User: The target is Four helix bundle protein, from Bacteroidota.
Target sequence: MKSHKDLDIYNLAFEYAVEVHKLTLKLPKYELYEQGSQVRRSSKSIKDNIIEGYGRKAYKNDFIKFLIYAYASLLECKSQLEMISQLYPDLEVESMIVKYDELGAKIYKFTNYVESNWKTNR
Starting antibody, heavy-chain then light-chain, each numbered straight through from its first residue: VH: QVQLVQSGAEVKKPGSSVKVSCKASGGTFSNFDVIWVRQAPGQGLEWMGRIDFDTGTTNYAQKFQGRVTITADKSTTTAYMELSSLRSEDTAVYYCARTGFEGGSQIIGDWGQGTLVTVSS VL: DIQMTQSPSTLSASVGDRVTITCRASQSIRNVLAWYQQKPGKAPKLLIYKASSLYSGVPSRFSGSGSGTEFTLTISSLQPDDFATYYCQQLLLLPYTFGQGTKLEIK
The structures and binding outcomes discussed here are all computed estimates, and only experiments could confirm them. With the starting antibody as the reference, rate light-chain Arg30 to Leu, in CDR-L1: helps, hurts, or neutral?

Reply: It helps, by prediction, and this mutant becomes the reference. Arg30 lies along target Asn11 and forms a salt bridge with target Glu15. Leu30 gives up that salt bridge and instead packs against target Leu12 and Glu15. Nonpolar contact with Leu12 may be worth more here than the lost charge pairing. Elsewhere, the light-chain Leu91 backbone gains an H-bond to target Lys106, and light-chain Leu93 now packs on target Glu102.

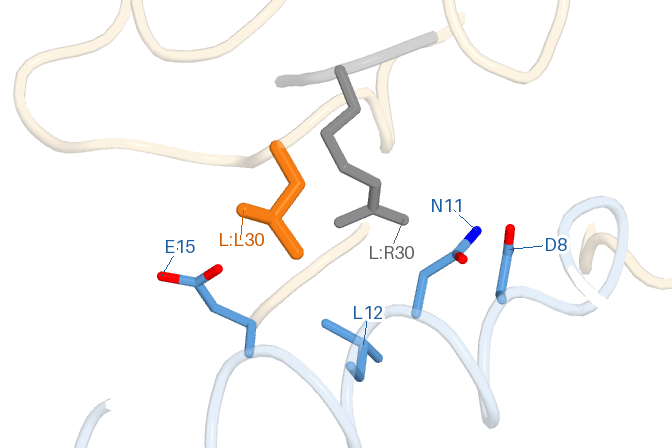
Light-chain Arg30 (gray) and its replacement Leu (orange), with target Asp8, Asn11, Leu12 and Glu15 in blue. Dashes in these pictures mark polar contacts in a single prediction; the description keeps to bonds found in a majority of the models.

User: Give me a call on a triple mutant: heavy-chain Phe101 to Pro in CDR-H3, with light-chain Leu93 to Ile and Tyr96 to Phe in CDR-L3. Keep, cut, or indifferent?

Reply: Cut; predicted binding is far worse, and the reference stays. In the reference, Phe101 packs on target Lys109, Phe110 and Tyr113, Leu93 packs on target Lys99 and Glu102, and Tyr96 H-bonds to target Lys106. The model cannot place the mutant reliably, so its new contacts are unknown. Losing the aromatic ring at 101 may contribute, but three edits came together and none can be singled out.

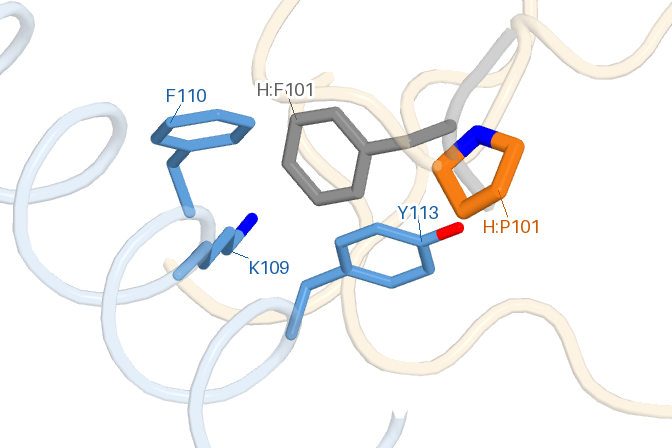
Heavy-chain Phe101 to Pro, shown with target Lys109, Phe110 and Tyr113.

User: Can the heavy-chain Phe101 to Thr mutant out-bind the reference?

Reply: No, it is predicted to fall short, so the reference is unchanged. Thr101 still packs on target Phe110 and Tyr113 but loses Lys109. Light-chain Leu30 and Val32 pick up packing on target Asn11 and Asp8, and the light-chain Leu92 backbone gains an H-bond to target Lys106, yet these do not make up the difference. The likely reason is that Thr is smaller than Phe and has no aromatic ring to set against this patch.

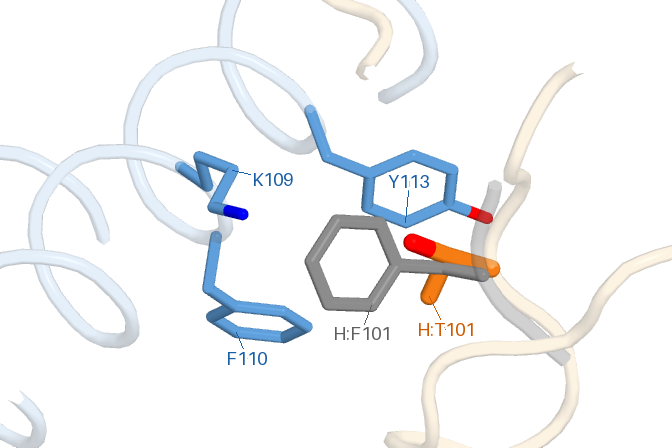
Heavy-chain Phe101 to Thr, shown with target Lys109, Phe110 and Tyr113.

User: Good or bad for binding: light-chain Val32 to Ile, in CDR-L1?

Reply: Good, according to the predictions, and the mutant is the new reference. Val32 only grazes target Asp8, while Ile32 packs against it. The light-chain Leu92 backbone also gains an H-bond to target Lys106. Ile is slightly larger than Val, which probably lets it fill more of the space beside Asp8.

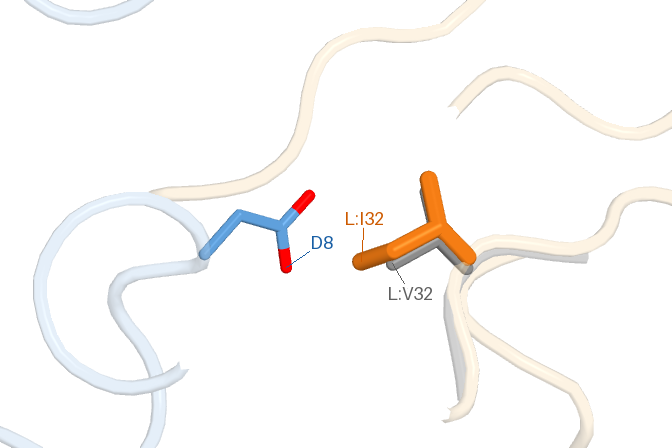
Light-chain Val32 to Ile, shown with target Asp8.

User: May I ask whether a mutant with three edits, heavy-chain Asn31 to Lys in CDR-H1 plus light-chain Leu93 to Tyr and Leu94 to Met in CDR-L3, binds the target less or more avidly than the reference?

Reply: Less avidly, by prediction; the reference holds. Asn31 had an H-bond to target Ser116, whereas Lys31 makes only slight contact with Lys109, Glu115 and Ser116. Tyr93 trades packing on target Glu102 for an H-bond to Tyr16 and packing on Tyr16 and Lys99. Met94 loses both its backbone H-bond to Glu102 and its packing there. Lys31 also brings positive charge near Lys109, which may hurt, but the edits cannot be separated.

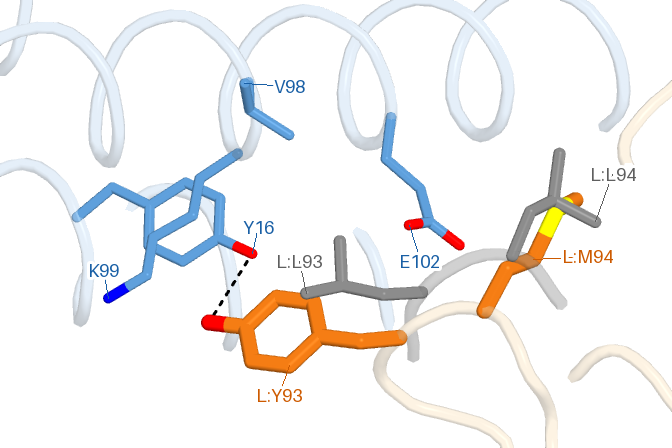
Light-chain Leu93 to Tyr and Leu94 to Met, shown with target Tyr16, Val98, Lys99 and Glu102.

User: Rate heavy-chain Gly104 to Met, in CDR-H3: helps, hurts, or neutral?

Reply: It is predicted to hurt, so the reference remains. Gly104 shares a backbone-to-backbone H-bond with target Asp8. Met104 loses it, while packing on target Leu7, Tyr54, Lys57, Phe110 and Trp118. H-bonds from heavy-chain Ser105 to Asp8 and from the light-chain Leu92 backbone to Lys106 disappear too. The broad new packing apparently does not repay those lost polar contacts.

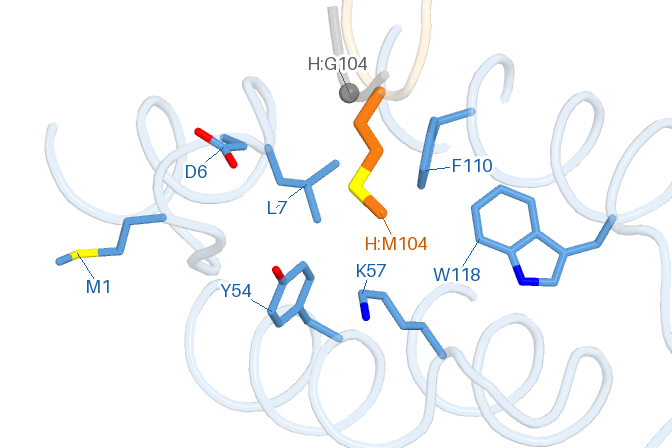
Heavy-chain Gly104 to Met, shown with target Met1, Asp6, Leu7, Tyr54, Lys57, Phe110 and Trp118.

User: Give me a call on heavy-chain Asp52 to Lys in CDR-H2, combined with light-chain Leu91 to Thr and Leu94 to Ile in CDR-L3: keep, cut, or indifferent?

Reply: Cut; the predictions put binding far lower, and the reference is kept. Asp52 forms a salt bridge with target Lys109. Leu91 gives a backbone H-bond to Lys106, and Leu94 gives one to Glu102 while packing on it. No reliable placement emerges for the mutant, so what replaces these contacts is unknown. Lys52 would put like charge opposite Lys109, a plausible problem, though the other two edits may share the blame.

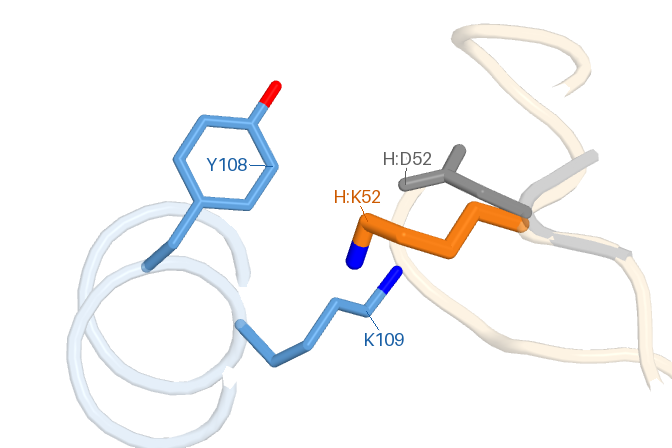
Heavy-chain Asp52 to Lys, laid onto the earlier design's pose, with target Tyr108 and Lys109.

User: Can a mutant carrying heavy-chain Phe32 to His in CDR-H1, heavy-chain Gly104 to Trp in CDR-H3 and light-chain Leu93 to Gly in CDR-L3 out-bind the reference?

Reply: No, it is predicted to fall far short; the reference stands. Residue 32 touches target Lys109 only lightly before and after. Trp104 packs on target Asp6, Leu7, Tyr54, Lys57, Phe63, Phe110 and Trp118 but loses the backbone H-bond with Asp8. Gly93 has almost nothing left to pack on Glu102. Heavy-chain Ser105 also loses its H-bond to Asp8, and light-chain Tyr96 its H-bond to Glu102, while the heavy-chain Gly103 backbone gains one to Tyr113. The lost H-bonds may outweigh the added bulk, but the edits are not isolated.

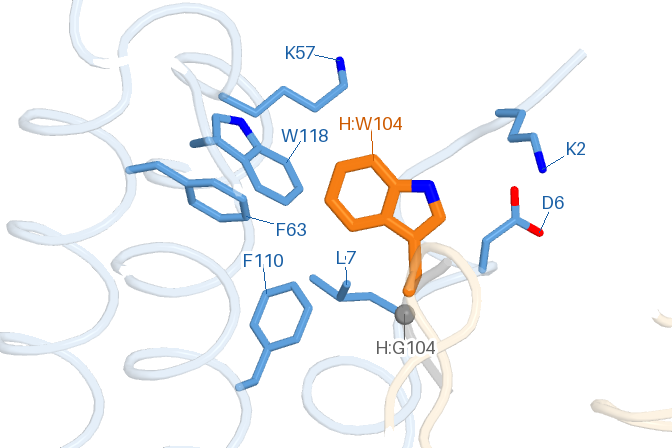
Heavy-chain Gly104 to Trp, shown with target Lys2, Asp6, Leu7, Lys57, Phe63, Phe110 and Trp118.

User: Good or bad for binding: light-chain Tyr96 to His, in CDR-L3?

Reply: Neither good nor bad; the prediction is about level, and the reference is not replaced. Tyr96 H-bonds to target Glu102 and Lys106, whereas His96 only brushes Lys106. On contacts alone one would expect a loss, so they do not explain the tie.

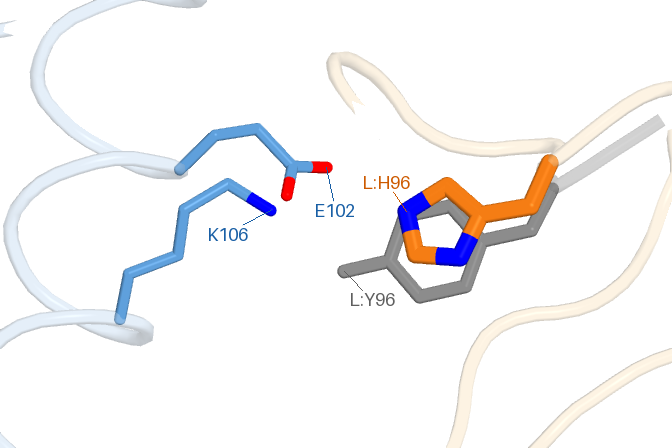
Light-chain Tyr96 to His, shown with target Glu102 and Lys106.

User: May I ask whether the heavy-chain Gly103 to His mutant, changed in CDR-H3, binds less or more avidly than the reference?

Reply: Less avidly, the predictions say, so the reference carries on. Gly103 has slight contact with target Met1, Phe110 and Tyr113; His103 packs on Met1 instead. That looks like a gain in contact, and nothing in the interface clearly accounts for the weaker prediction.

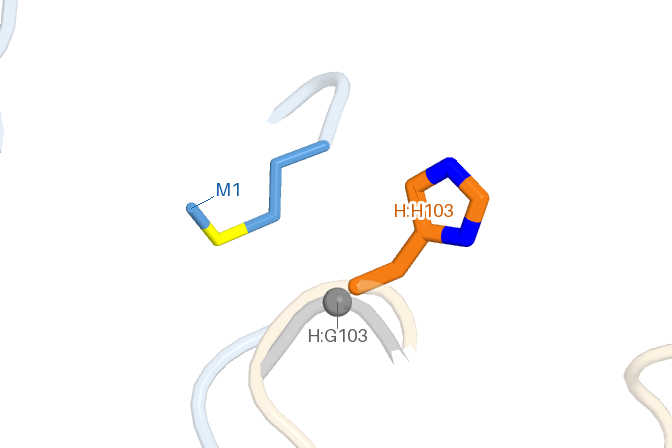
Heavy-chain Gly103 to His, shown with target Met1.

User: Rate this trio: heavy-chain Asn31 to Leu in CDR-H1, heavy-chain Ser105 to His in CDR-H3 and light-chain Ile32 to Arg in CDR-L1. Helps, hurts, or neutral?

Reply: It hurts, and by a large predicted margin; the reference is retained. Leu31 swaps an H-bond to target Ser116 for packing on Asn112. His105 keeps the H-bond to Asp8 and adds one to the Asp6 backbone. Arg32 gains a salt bridge with Asp8 and an H-bond to its backbone. Heavy-chain Asp54 and Gln106 also gain H-bonds, to Tyr108 and to Asp8 and Lys106. Against that, light-chain Leu30 and Leu92 stop packing on Leu12, and the Leu92 backbone loses its H-bond to Lys106. Those losses may matter, but the contacts do not explain so large a drop.

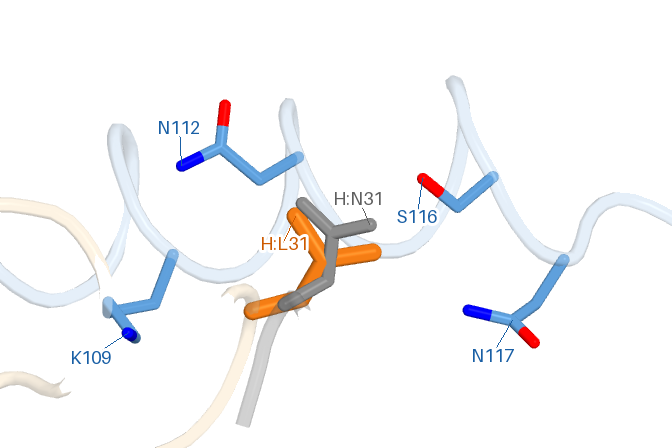
Heavy-chain Asn31 to Leu, shown with target Lys109, Asn112, Ser116 and Asn117.

User: Give me a call on heavy-chain Gly103 to Lys in CDR-H3, light-chain Leu30 to Ser in CDR-L1 and light-chain Tyr96 to Trp in CDR-L3, all together: keep, cut, or indifferent?

Reply: Indifferent; predicted binding is about flat, and the reference does not change. Lys103 makes only faint contact with target Met1 and Asp6. Ser30 replaces packing on Leu12 and Glu15 with an H-bond to Glu15. Trp96 loses the H-bonds to Glu102 and Lys106. Light-chain Lys50 also loses a salt bridge with Asp6, and the Leu92 backbone its H-bond to Lys106. Why these losses cost so little is not evident from the contacts.

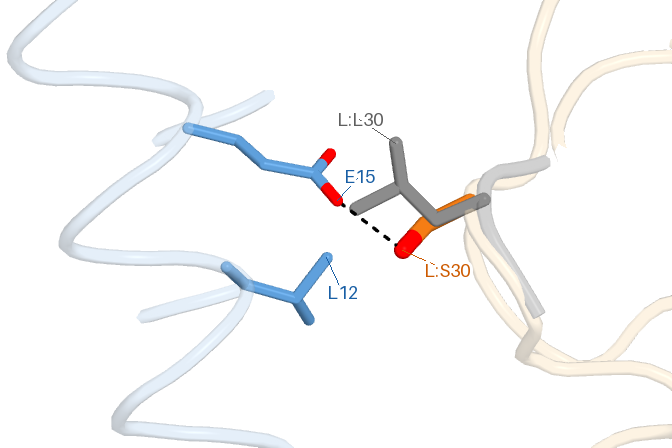
Light-chain Leu30 to Ser, shown with target Leu12 and Glu15.

User: Can a mutant with heavy-chain Ser105 to Asn in CDR-H3, light-chain Ile32 to Arg in CDR-L1 and light-chain Leu94 to Phe in CDR-L3 out-bind the reference?

Reply: No, it is predicted to land far below, and the reference keeps its place. Asn105 H-bonds to the backbones of target Asp6 and Asp8. Arg32 forms a salt bridge with Asp8 and an H-bond to the Leu7 backbone. Phe94 keeps Leu94's contacts with Glu102. Meanwhile heavy-chain Gly104 loses its backbone H-bond with Asp8, light-chain Leu30 its packing on Leu12, and the light-chain Leu91 backbone its H-bond to Lys106. The new polar contacts seem not to compensate, though no single edit can be blamed.

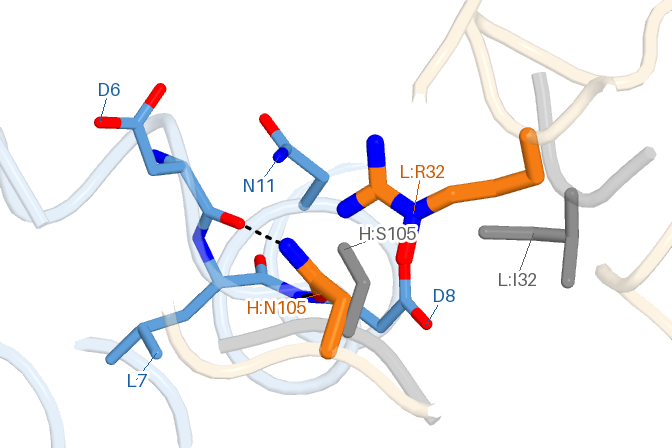
Heavy-chain Ser105 to Asn and light-chain Ile32 to Arg, shown with target Asp6, Leu7, Asp8 and Asn11.

User: Good or bad for binding: heavy-chain Asp52 to Gly in CDR-H2, with Phe101 to Leu and Ser105 to Tyr in CDR-H3?

Reply: Bad, with a large predicted loss; the reference is untouched. The reference has Asp52 in a salt bridge with target Lys109, Phe101 packed on Lys109, Phe110 and Tyr113, and Ser105 H-bonded to Asp8. The mutant's placement is too uncertain to read contacts from. Gly52 cannot supply the negative charge, and Leu101 is not aromatic; either could contribute, but the trio does not say which.

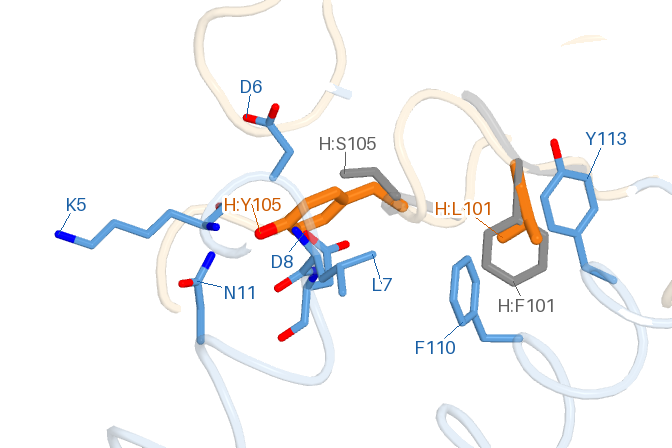
Heavy-chain Phe101 to Leu and Ser105 to Tyr, laid onto the earlier design's pose, with target Lys5, Asp6, Leu7, Asp8, Asn11, Phe110 and Tyr113.

User: May I ask whether heavy-chain Phe101 to Gly, on its own, makes the antibody bind less or more avidly than the reference?

Reply: Far less avidly, by prediction, so the reference stays put. Phe101 packs on target Lys109, Phe110 and Tyr113. Gly has no side chain to do so, which probably explains the loss, although the mutant's own pose is too uncertain to inspect.

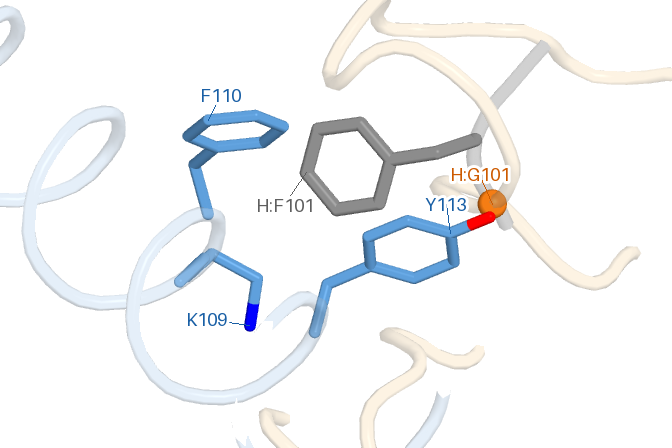
Heavy-chain Phe101 to Gly, shown with target Lys109, Phe110 and Tyr113.

User: Rate heavy-chain Gln106 to Glu in CDR-H3 with light-chain Leu92 to Ser and Leu94 to Ser in CDR-L3: helps, hurts, or neutral?

Reply: The trio is predicted to help, and it becomes the reference. Gln106 barely meets target Asp8; Glu106 lightly touches Asp8 and Lys109. Ser92 loses packing on Leu12 and a backbone H-bond to Lys106, keeping slight contact with Leu12, Glu102 and Lys106. Ser94 loses its backbone H-bond to Glu102 and most of its packing there. Light-chain Lys50 also loses its salt bridge with Asp6. Glu106 adds negative charge near Lys109, which may help, but the contacts do not fully explain the gain or divide the credit.

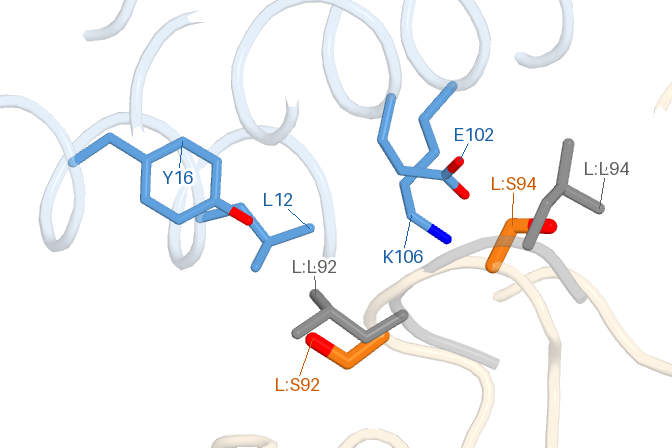
Light-chain Leu92 to Ser and Leu94 to Ser, shown with target Leu12, Tyr16, Glu102 and Lys106.

User: So which design is the overall best?

Reply: This last mutant, predicted to bind far better than the starting antibody. It carries light-chain Leu30, Ile32, Ser92 and Ser94, and heavy-chain Glu106.
Final sequence, heavy-chain then light-chain: VH: QVQLVQSGAEVKKPGSSVKVSCKASGGTFSNFDVIWVRQAPGQGLEWMGRIDFDTGTTNYAQKFQGRVTITADKSTTTAYMELSSLRSEDTAVYYCARTGFEGGSEIIGDWGQGTLVTVSS VL: DIQMTQSPSTLSASVGDRVTITCRASQSILNILAWYQQKPGKAPKLLIYKASSLYSGVPSRFSGSGSGTEFTLTISSLQPDDFATYYCQQLSLSPYTFGQGTKLEIK

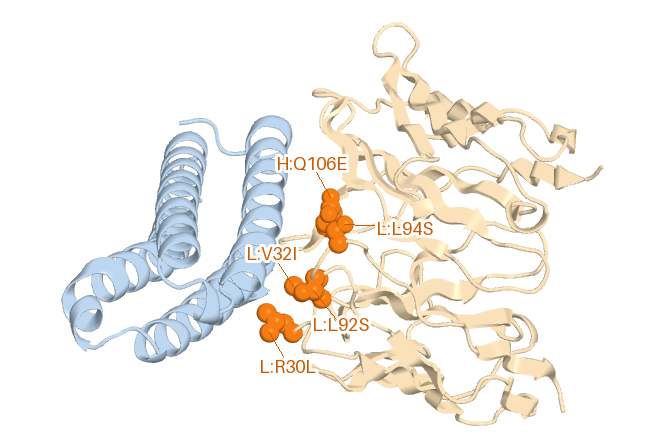
The whole final complex, target pale blue and antibody pale orange, with side chains that differ from the start as orange spheres.

User: What does this target want from a binder?

Reply: The predictions favor a large aromatic side chain at heavy-chain 101, against target Lys109, Phe110 and Tyr113. Thr alone is worse and Gly alone far worse; Pro and Leu appear only in far weaker combinations.

They also favor keeping heavy-chain Gly104, whose backbone pairs with target Asp8. Met alone costs binding despite wide packing, and Trp fares no better in its group. At neighboring 103, His alone hurts, while Lys sits in a neutral group. Ser105, H-bonded to Asp8, looks worth keeping, but its replacements were never tested alone.

Target Lys109 calls for acidic partners. Heavy-chain Asp33 and Asp52 both form salt bridges with it in the final model. Asp33 was never varied, and Lys or Gly at 52 appears only in much weaker groups, so this advice is tentative.

On the light chain, nonpolar side chains suit positions 30 and 32, near target Leu12 and Asp8: Leu beats Arg at 30, and Ile beats Val at 32. Ser30 occurs in a neutral group, so Leu may not be essential. Arg32 occurs only in much weaker groups, even with a salt bridge to Asp8. Position 96 tolerates His, so its H-bonds to Glu102 and Lys106 seem less critical than they look.

Ser at 92 and 94 is favored only as a set with heavy-chain Glu106. Above all, avoid shrinking Phe101, adding bulk at Gly104, or assuming that more contacts mean stronger predicted binding.